The starting design was a 113-residue nanobody, modelled against the strands and adjoining loops of a FlgD/Vpr Ig-like domain-containing protein from a Poribacteria bacterium.

Target sequence: MWDYRSVDEPSSVESRGKKLVTLGQIKRTQLFQNYPNPFNPETWIPYRLADASDVQITIYDARGTVVRQLDLGHQRAGAYQTRGRAAHWDGTNETGEKVSSGVYFYQLQADNVSLLRKMVILQ

Starting nanobody: QVQLVESGGGLVQPGRSLRLSCAASGYTISNAVMAWYRQAPGKQRELVASIFTDGDINYADSVKGRFTISRDNGKNTVYLQMNSLKPEDTAVYYCNVPADNYWGQGTQVTVSS

Backbone model:
């Protein structure tokens, strides 16, 4: 079963309830499940920043080959979860070619915090 | 039932080495990306190393050249060799399967000066 929680938390029942992010409270940097997932041809990668950070997302295939790097620059602390704020990937590599269907991994680097999650593309 | 069991933590002096092991059961690691995370007191858990299915490896900048992730598919076990340990490496170290968000219970590493 997929765990919809941030990779920086152990699984727990308490975050599964109806609880939404408390307004004005971001205690730690988090990386969330991309949406849609699976996706074709594009997806959004939601995250939260506890502190203002230089942010990069690196996309790997399952073998560890870097497929794409998304340099998001310096960002204020806050939530980056809606389509207008989340990171965006169109399913292409650095030369603009569509990647194969399959399992990929996305790594958030926000200053000294690094978190890794899985996504699935069907194209 | 998937279980990840870390071992090999302990108290060591700076400059010494430790080797952590993560024995997996109910899950075959040869087909999986495997990772080590650590959480220092008062800090957020952070990725330390990952090993991909074809053996490609990624390290946090703070551990490059000192730590080595590896796996033994025959023993279904992932390792973290930690050389030249520093006080700032003090943390609970966790084994993780990123694809399925499985976590071990962690093993304490303490490097005291």
């Amino acid at each position: 079963m997929w765990d919809y929680r941030s990779v920086d938390e152990p699984s727990s029942v308490e975050s599964r309830g109806k609880k939404l992010v408390t307004l004005g409270q971001i205690k730690r940097t988090q990386l969330f499940q991309n949406y849609p997932n699976p996706f074709n041809p594009e997806t959004w990668i939601p995250y939260r920043l506890a502190d203002a950070s230089d942010v990069q997302i690196t996309i790997y295939d399952a073998r560890g080959t870097v497929v794409r790097q998304l340099d998001l620059g310096h960002q204020r602390a806050g939530a980056y979860q809606t389509r207008g704020r989340a990171a965006h990937w169109d399913g292409t590599n650095e030369t603009g070619e569509k990647v194969s269907s399959g399992v990929y991994f996305y790594q958030l680097q926000a200053d000294n915090v690094s978190l890794l999650r899985k996504m699935v593309i069907l194209q | 039932q998937v279980q990840l069991v870390e071992s090999g933590g302990g108290l060591v002096q700076p400059g010494r080495s430790l080797r952590l092991s993560c024995a997996a059961s109910g899950y075959t690691i040869s087909n999986a990306v495997m990772a080590w995370y650590r959480q220092a007191p008062g800090k957020q858990r952070e990725l330390v190393a990952s090993i991909f299915t074809d053996g490609d490896i990624n390290y946090a900048d703070s551990v490059k050249g000192r730590f080595t992730i590896s796996r033994d598919n025959g023993k279904n076990t992932v390792y973290l060799q930690m050389n030249s340990l520093k006080p700032e490496d003090t943390a609970v170290y966790y084994c993780n399967v990123p694809a399925d968000n499985y976590w071990g219970q962690g093993t304490q590493v303490t490097v005291s000066s």

Numbering runs sequentially along each chain, without an antibody scheme. Binder V33 in CDR1, F52 in CDR2, and P98 and A99 in CDR3 gathered around target F105. CDR2 also covered the target's A62–G64 loop, where binder D54 formed a salt bridge with target R63. Framework residues Y37, Q44 and L47 hydrogen-bonded to the target backbone at L116, T29 and S114, respectively. All structures, gains and losses described here were computed, and none was measured.

Trial 1 made the CDR2 mutations D56→S, I57→T and N58→R. D56 had rested against target R63 and G64, I57 had no stable contact, and N58 had hydrogen-bonded to target Y60 and Q107. The result was a far better predicted binder and became the current lead. S56 bonded to the backbone of target R63, while R58 lay against Y60 and bonded to the backbone of G64. A closer hold on the loop's main chain probably helped, though no mutation could be credited alone.

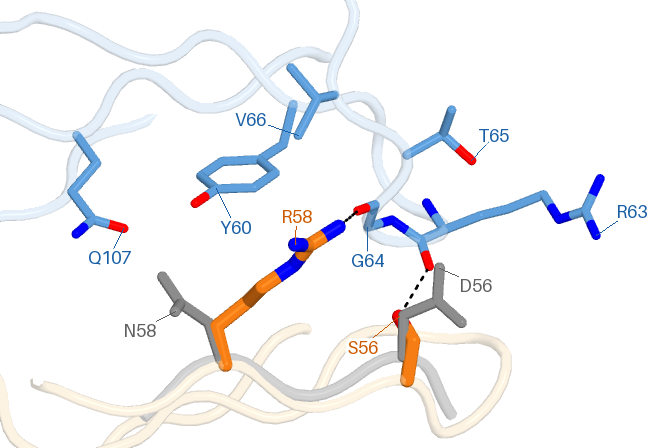
Binder N58→R and D56→S near target Y60, R63, G64 and Q107, with old side chains gray, new ones orange and target residues blue. Only one of the repeated predictions is pictured each time, with dashes for its possible hydrogen bonds; the text follows the consensus of the predictions, so the two can differ.

Trial 2 combined D54→Q, P98→E and A99→E. D54 had touched target R63, P98 had met F105 and L116, and A99 had met F105. The set was predicted to be severely damaging, and no reliable binding arrangement emerged. Two carboxylates may have been too costly to strip of water against this hydrophobic patch.

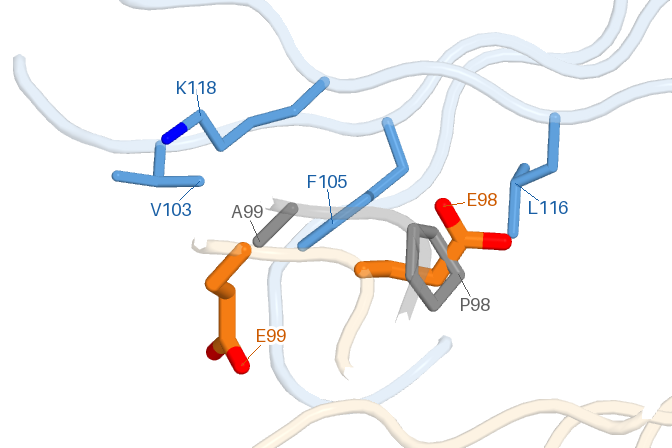
Binder P98→E and A99→E beside target V103, F105, L116 and K118.

Trial 3 paired R58→K with P98→V. The arginine had engaged target Y60 and G64, and the proline F105 and L116. Predicted to be beneficial, both mutations entered the current lead. K58 kept the bond to the target's G64 backbone, V98 added target R117 to the proline's contacts, and binder F52 regained its starting contact with F105. Valine may have fitted the patch more fully while keeping it nonpolar.

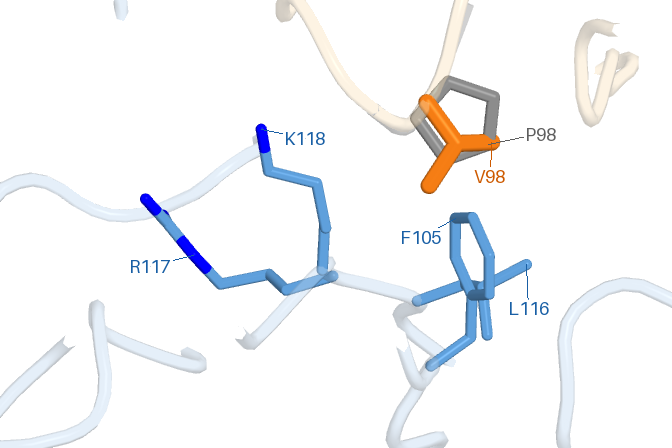
Binder P98→V with target F105, L116, R117 and K118.

Trial 4 introduced V33→F, G55→D and K58→N. V33 had leaned on target F105, G55 had no lasting partner, and K58 had contacted target Y60 and G64. This was a much poorer predicted binder, which could not be placed with confidence. Phenylalanine may have crowded F105, and replacing glycine may have strained the CDR2 turn.

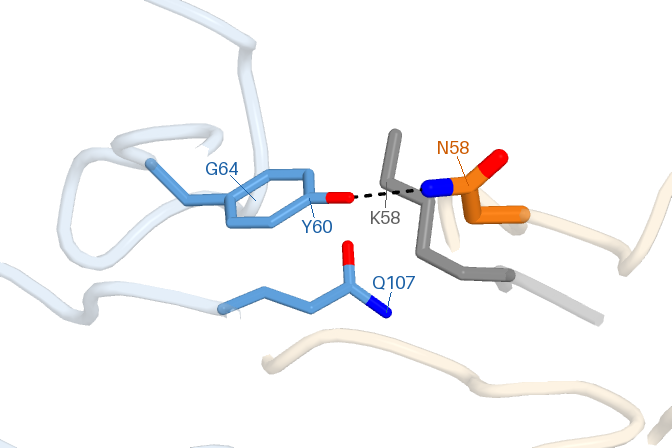
Binder K58→N near target Y60, G64 and Q107.

Trial 5 tested D54→S, K58→R and D100→N. D54 had lain against target R63 and K58 against Y60 and G64, while D100 made no regular contact. The combination was predicted to be advantageous and became the current lead. S54 hydrogen-bonded to the target's R63 backbone as binder S56 lost its bond there, and R58 retained the Y60 contact and G64 bond. With one bond traded for another, the contacts did not clearly explain the gain.

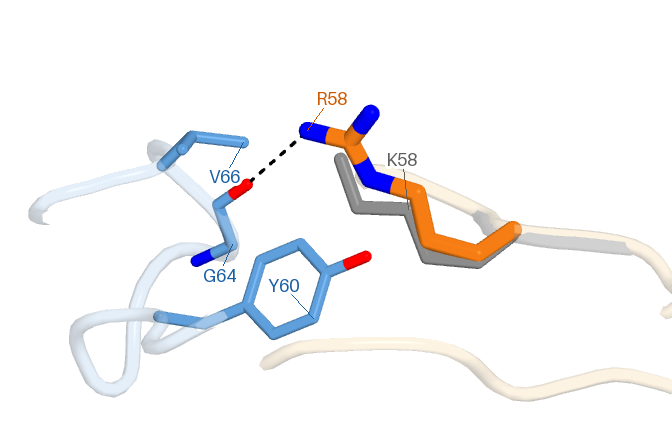
Binder K58→R beside target Y60, G64 and V66.

Trial 6 made S56→I, V98→T and A99→V. S56 had only grazed target R63 and G64; V98 had touched F105, L116 and R117, and A99 had touched F105 and K118. The predicted effect was strongly deleterious. I56 settled against the loop and V99 kept alanine's partners, but T98 lost target F105 and binder T53 no longer nestled against A62. A hydroxyl in the hydrophobic patch, or added bulk at the other two sites, could have disturbed the fit.

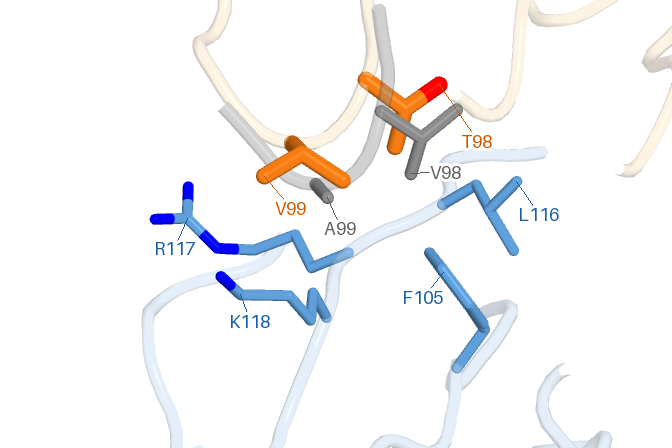
Binder V98→T and A99→V with target F105, L116, R117 and K118.

Trial 7 brought together T53→I, S56→L and R58→K. T53 had hydrogen-bonded to the backbone of target A62, S56 had skimmed the loop, and R58 had engaged target Y60 and G64. The variant was a far poorer predicted binder. I53 still touched A62 but without hydrogen bonds, L56 met G64, and binder A99 lost target F105. Since lysine kept the G64 bond and had served in an earlier lead, suspicion fell more on the other mutations, particularly the loss of threonine's hydroxyl.

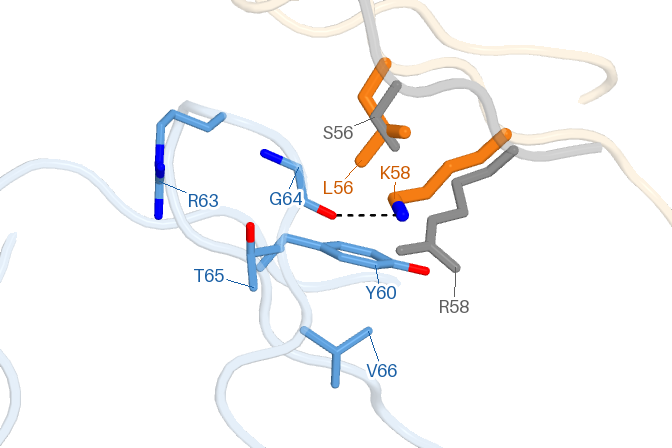
Binder R58→K and S56→L near target Y60, R63 and G64.

Trial 8 paired S50→G with F52→Y. S50 had brushed target L116, whereas F52 had sat among Y60, A62, R63, G64 and F105. The pair was predicted to be highly damaging and left the docking uncertain. The site may have lacked room or a partner for tyrosine's hydroxyl, and glycine may have loosened the supporting strand.

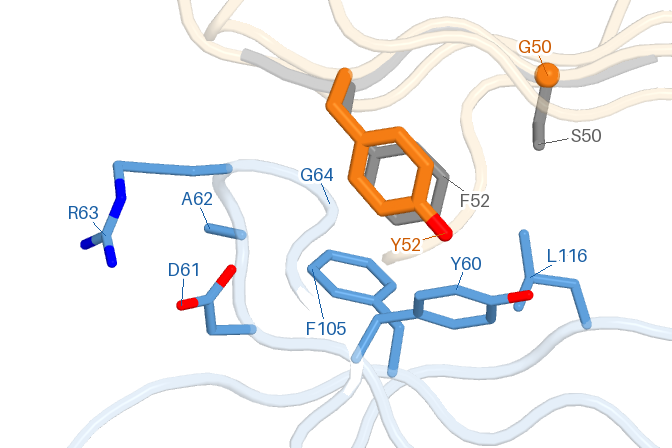
Binder F52→Y and S50→G, overlaid on the earlier pose, with target Y60–G64, F105 and L116.

In trial 9, R58→S and V98→Y replaced the arginine that met target Y60 and G64 and the valine that met F105, L116 and R117. A much poorer predicted binder resulted, with no dependable placement. Serine was probably too short to reproduce arginine's contacts, and tyrosine may have been too large for valine's space.

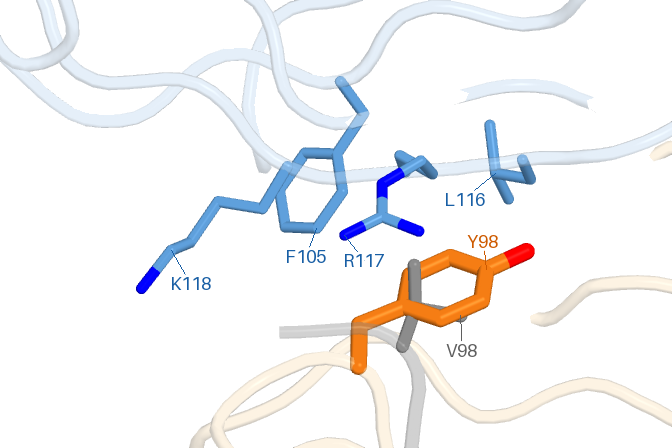
Binder V98→Y, overlaid on the earlier pose, beside target F105 and L116–K118.

Trial 10 combined S54→A, R58→Y and A99→L. S54 and R58 had bonded to the target backbone at R63 and G64, and A99 had rested on F105 and K118. These mutations were predicted to be severely deleterious, and the complex had no well-defined geometry. Removing the side chains that held the loop could have contributed, as could crowding by leucine.

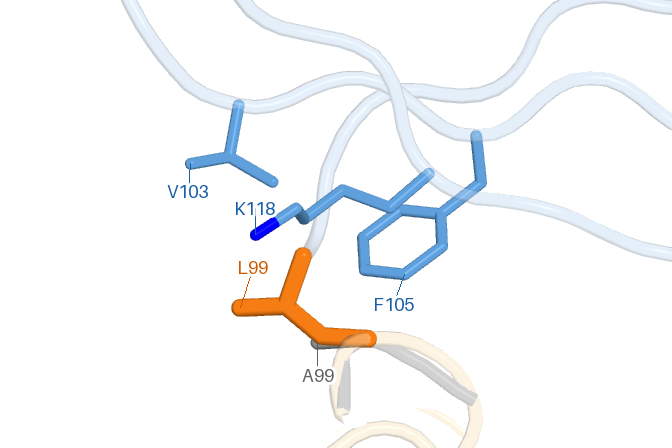
Binder A99→L, overlaid on the earlier pose, near target V103, F105 and K118.

Trial 11 introduced V33→A and S50→D, where valine had touched target F105 and serine had just reached L116. Together they were predicted to be very damaging. No trustworthy complex was obtained, but alanine plausibly left F105 less covered while aspartate brought charge to a nonpolar surface.

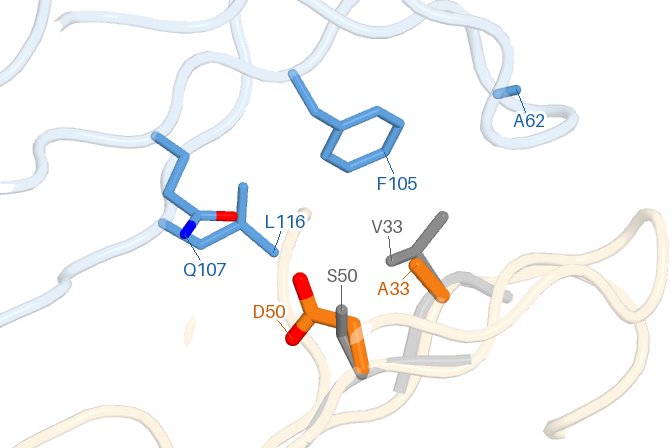
Binder V33→A and S50→D, overlaid on the earlier pose, with target A62, F105, Q107 and L116.

Trial 12 made T53→D, S54→R and R58→Y, whose original residues had bonded to the target backbone at A62, R63 and G64, respectively. This gave a far poorer predicted binder. D53 kept only the main-chain bond to A62, R54 placed its positive charge near target R63, and Y58 engaged target Q107 instead of Y60 and G64. Binder A99 also lost F105. Charge repulsion and a looser hold on the loop were likely contributors.

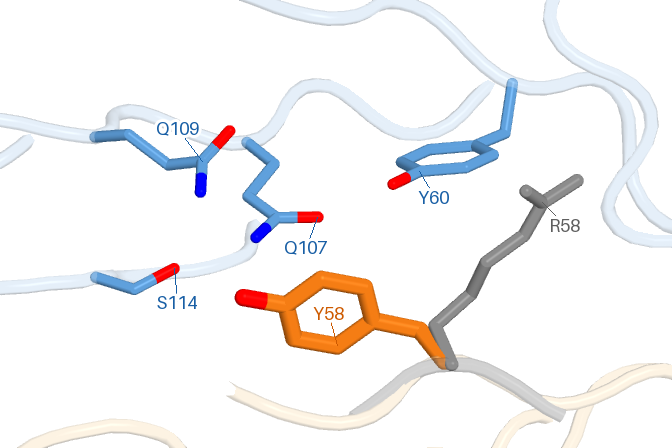
Binder R58→Y, with the old binder overlaid on the new pose, near target Y60, Q107, Q109 and S114.

Trial 13 tested F52→N and S56→Y. F52 had bridged target Y60, the loop and F105, while S56 lay at the loop's fringe. The change was predicted to be strongly deleterious, with no convincing binding mode. Small, polar asparagine probably could not replace the ring's broad surface, although the tyrosine may also have interfered.

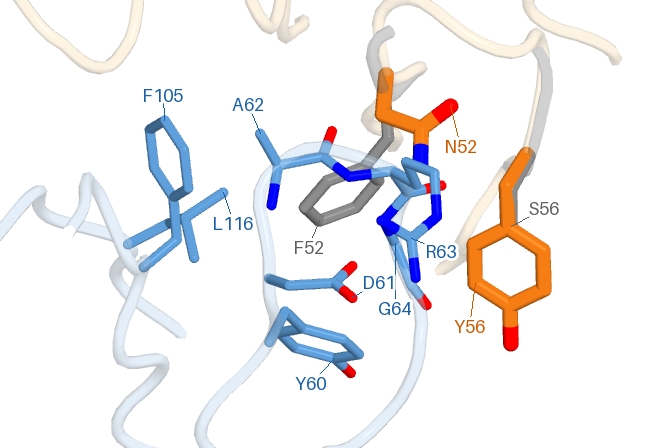
Binder F52→N and S56→Y, overlaid on the earlier pose, with target Y60–G64, F105 and L116.

Trial 14 combined S54→W, S56→D and V98→W. S54 had bonded to target R63, S56 had lightly touched R63 and G64, and V98 had met F105, L116 and R117. The variant was a much poorer predicted binder whose position remained unresolved. The starting design had accommodated D56, so the bulky tryptophans seemed the likelier cause.

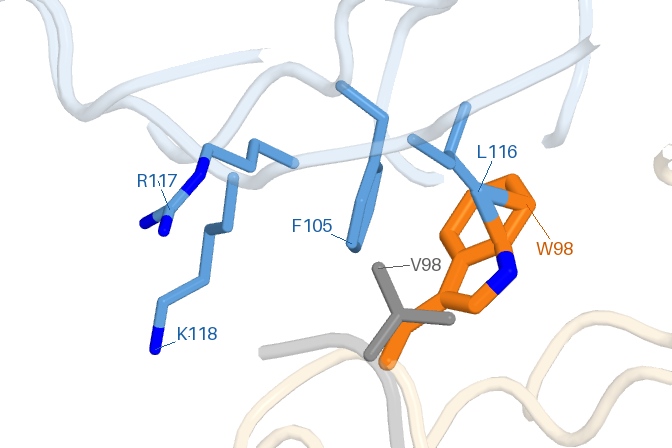
Binder V98→W beside target F105, L116, R117 and K118.

Trial 15 introduced S54→K, S56→T and R58→Q. S54 and R58 had held the target backbone at R63 and G64, with S56 making only glancing contact. The set was predicted to be highly damaging. T56 gained a bond to the R63 backbone, but K54 touched R63 without one, Q58 kept only Y60, and binder A99 lost target F105. As in trial 12, a positive charge beside R63 and the missing G64 bond may have been responsible.

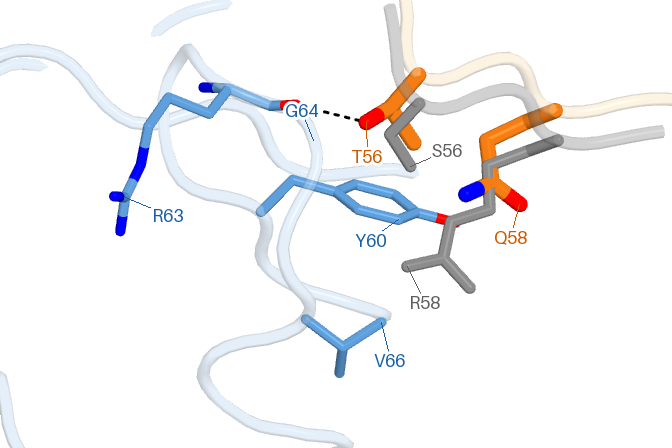
Binder R58→Q and S56→T near target Y60, R63, G64 and V66.

Trial 16 made V33→I, F52→V and S56→E. V33 and F52 had shared target F105, with F52 also covering Y60 and the loop that S56 grazed. The predicted effect was severely deleterious, and no reliable interface formed. Valine probably left a gap that the slightly larger isoleucine could not fill.

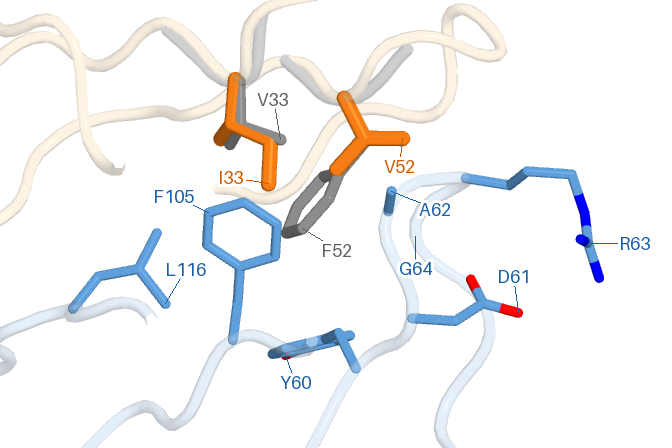
Binder F52→V and V33→I, overlaid on the earlier pose, with target Y60–G64, F105 and L116.

The best design overall was the lead from trial 5, carrying D54→S, D56→S, I57→T, N58→R, P98→V and D100→N. It was a far better predicted binder than the start, with a confidently modelled interface.

Final nanobody: QVQLVESGGGLVQPGRSLRLSCAASGYTISNAVMAWYRQAPGKQRELVASIFTSGSTRYADSVKGRFTISRDNGKNTVYLQMNSLKPEDTAVYYCNVVANNYWGQGTQVTVSS

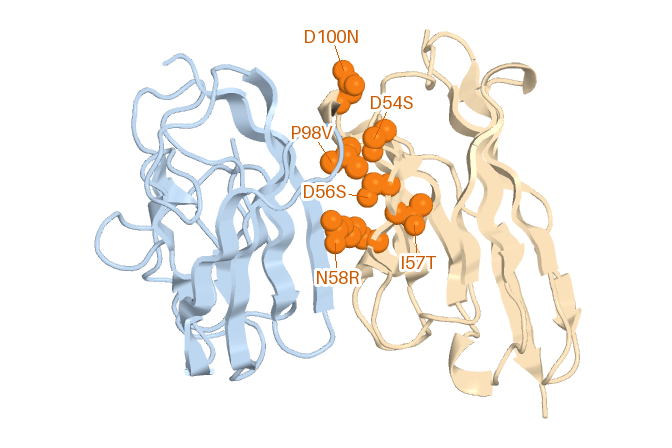
The final complex, with the target pale blue, the binder pale orange and side chains that differ from the start as orange spheres.

The predictions favored compact, nonpolar cover for target F105, supplied by binder V33, F52, V98 and A99. Variants with charged, polar or aromatic residues at 98, larger ones at 99, or any replacement at 33 or 52 all fared much worse. Mutations always came in groups, however, so preferences at single positions remain inferences. Framework Y37, Q44 and L47 retained their bonds to the target backbone and were never varied.

At the target's A62–G64 loop, the predictions favored hydrogen bonds to the main chain: small hydroxyl-bearing residues at binder 53 and 54, and a long arginine or lysine at 58 that lay along target Y60 and reached G64. A salt bridge to target R63 appeared dispensable, and serine sufficed at binder 56. They argued against positive charge at 54, extra bulk at 56, and CDR2 changes that gave up the loop bonds or drew A99 away from target F105.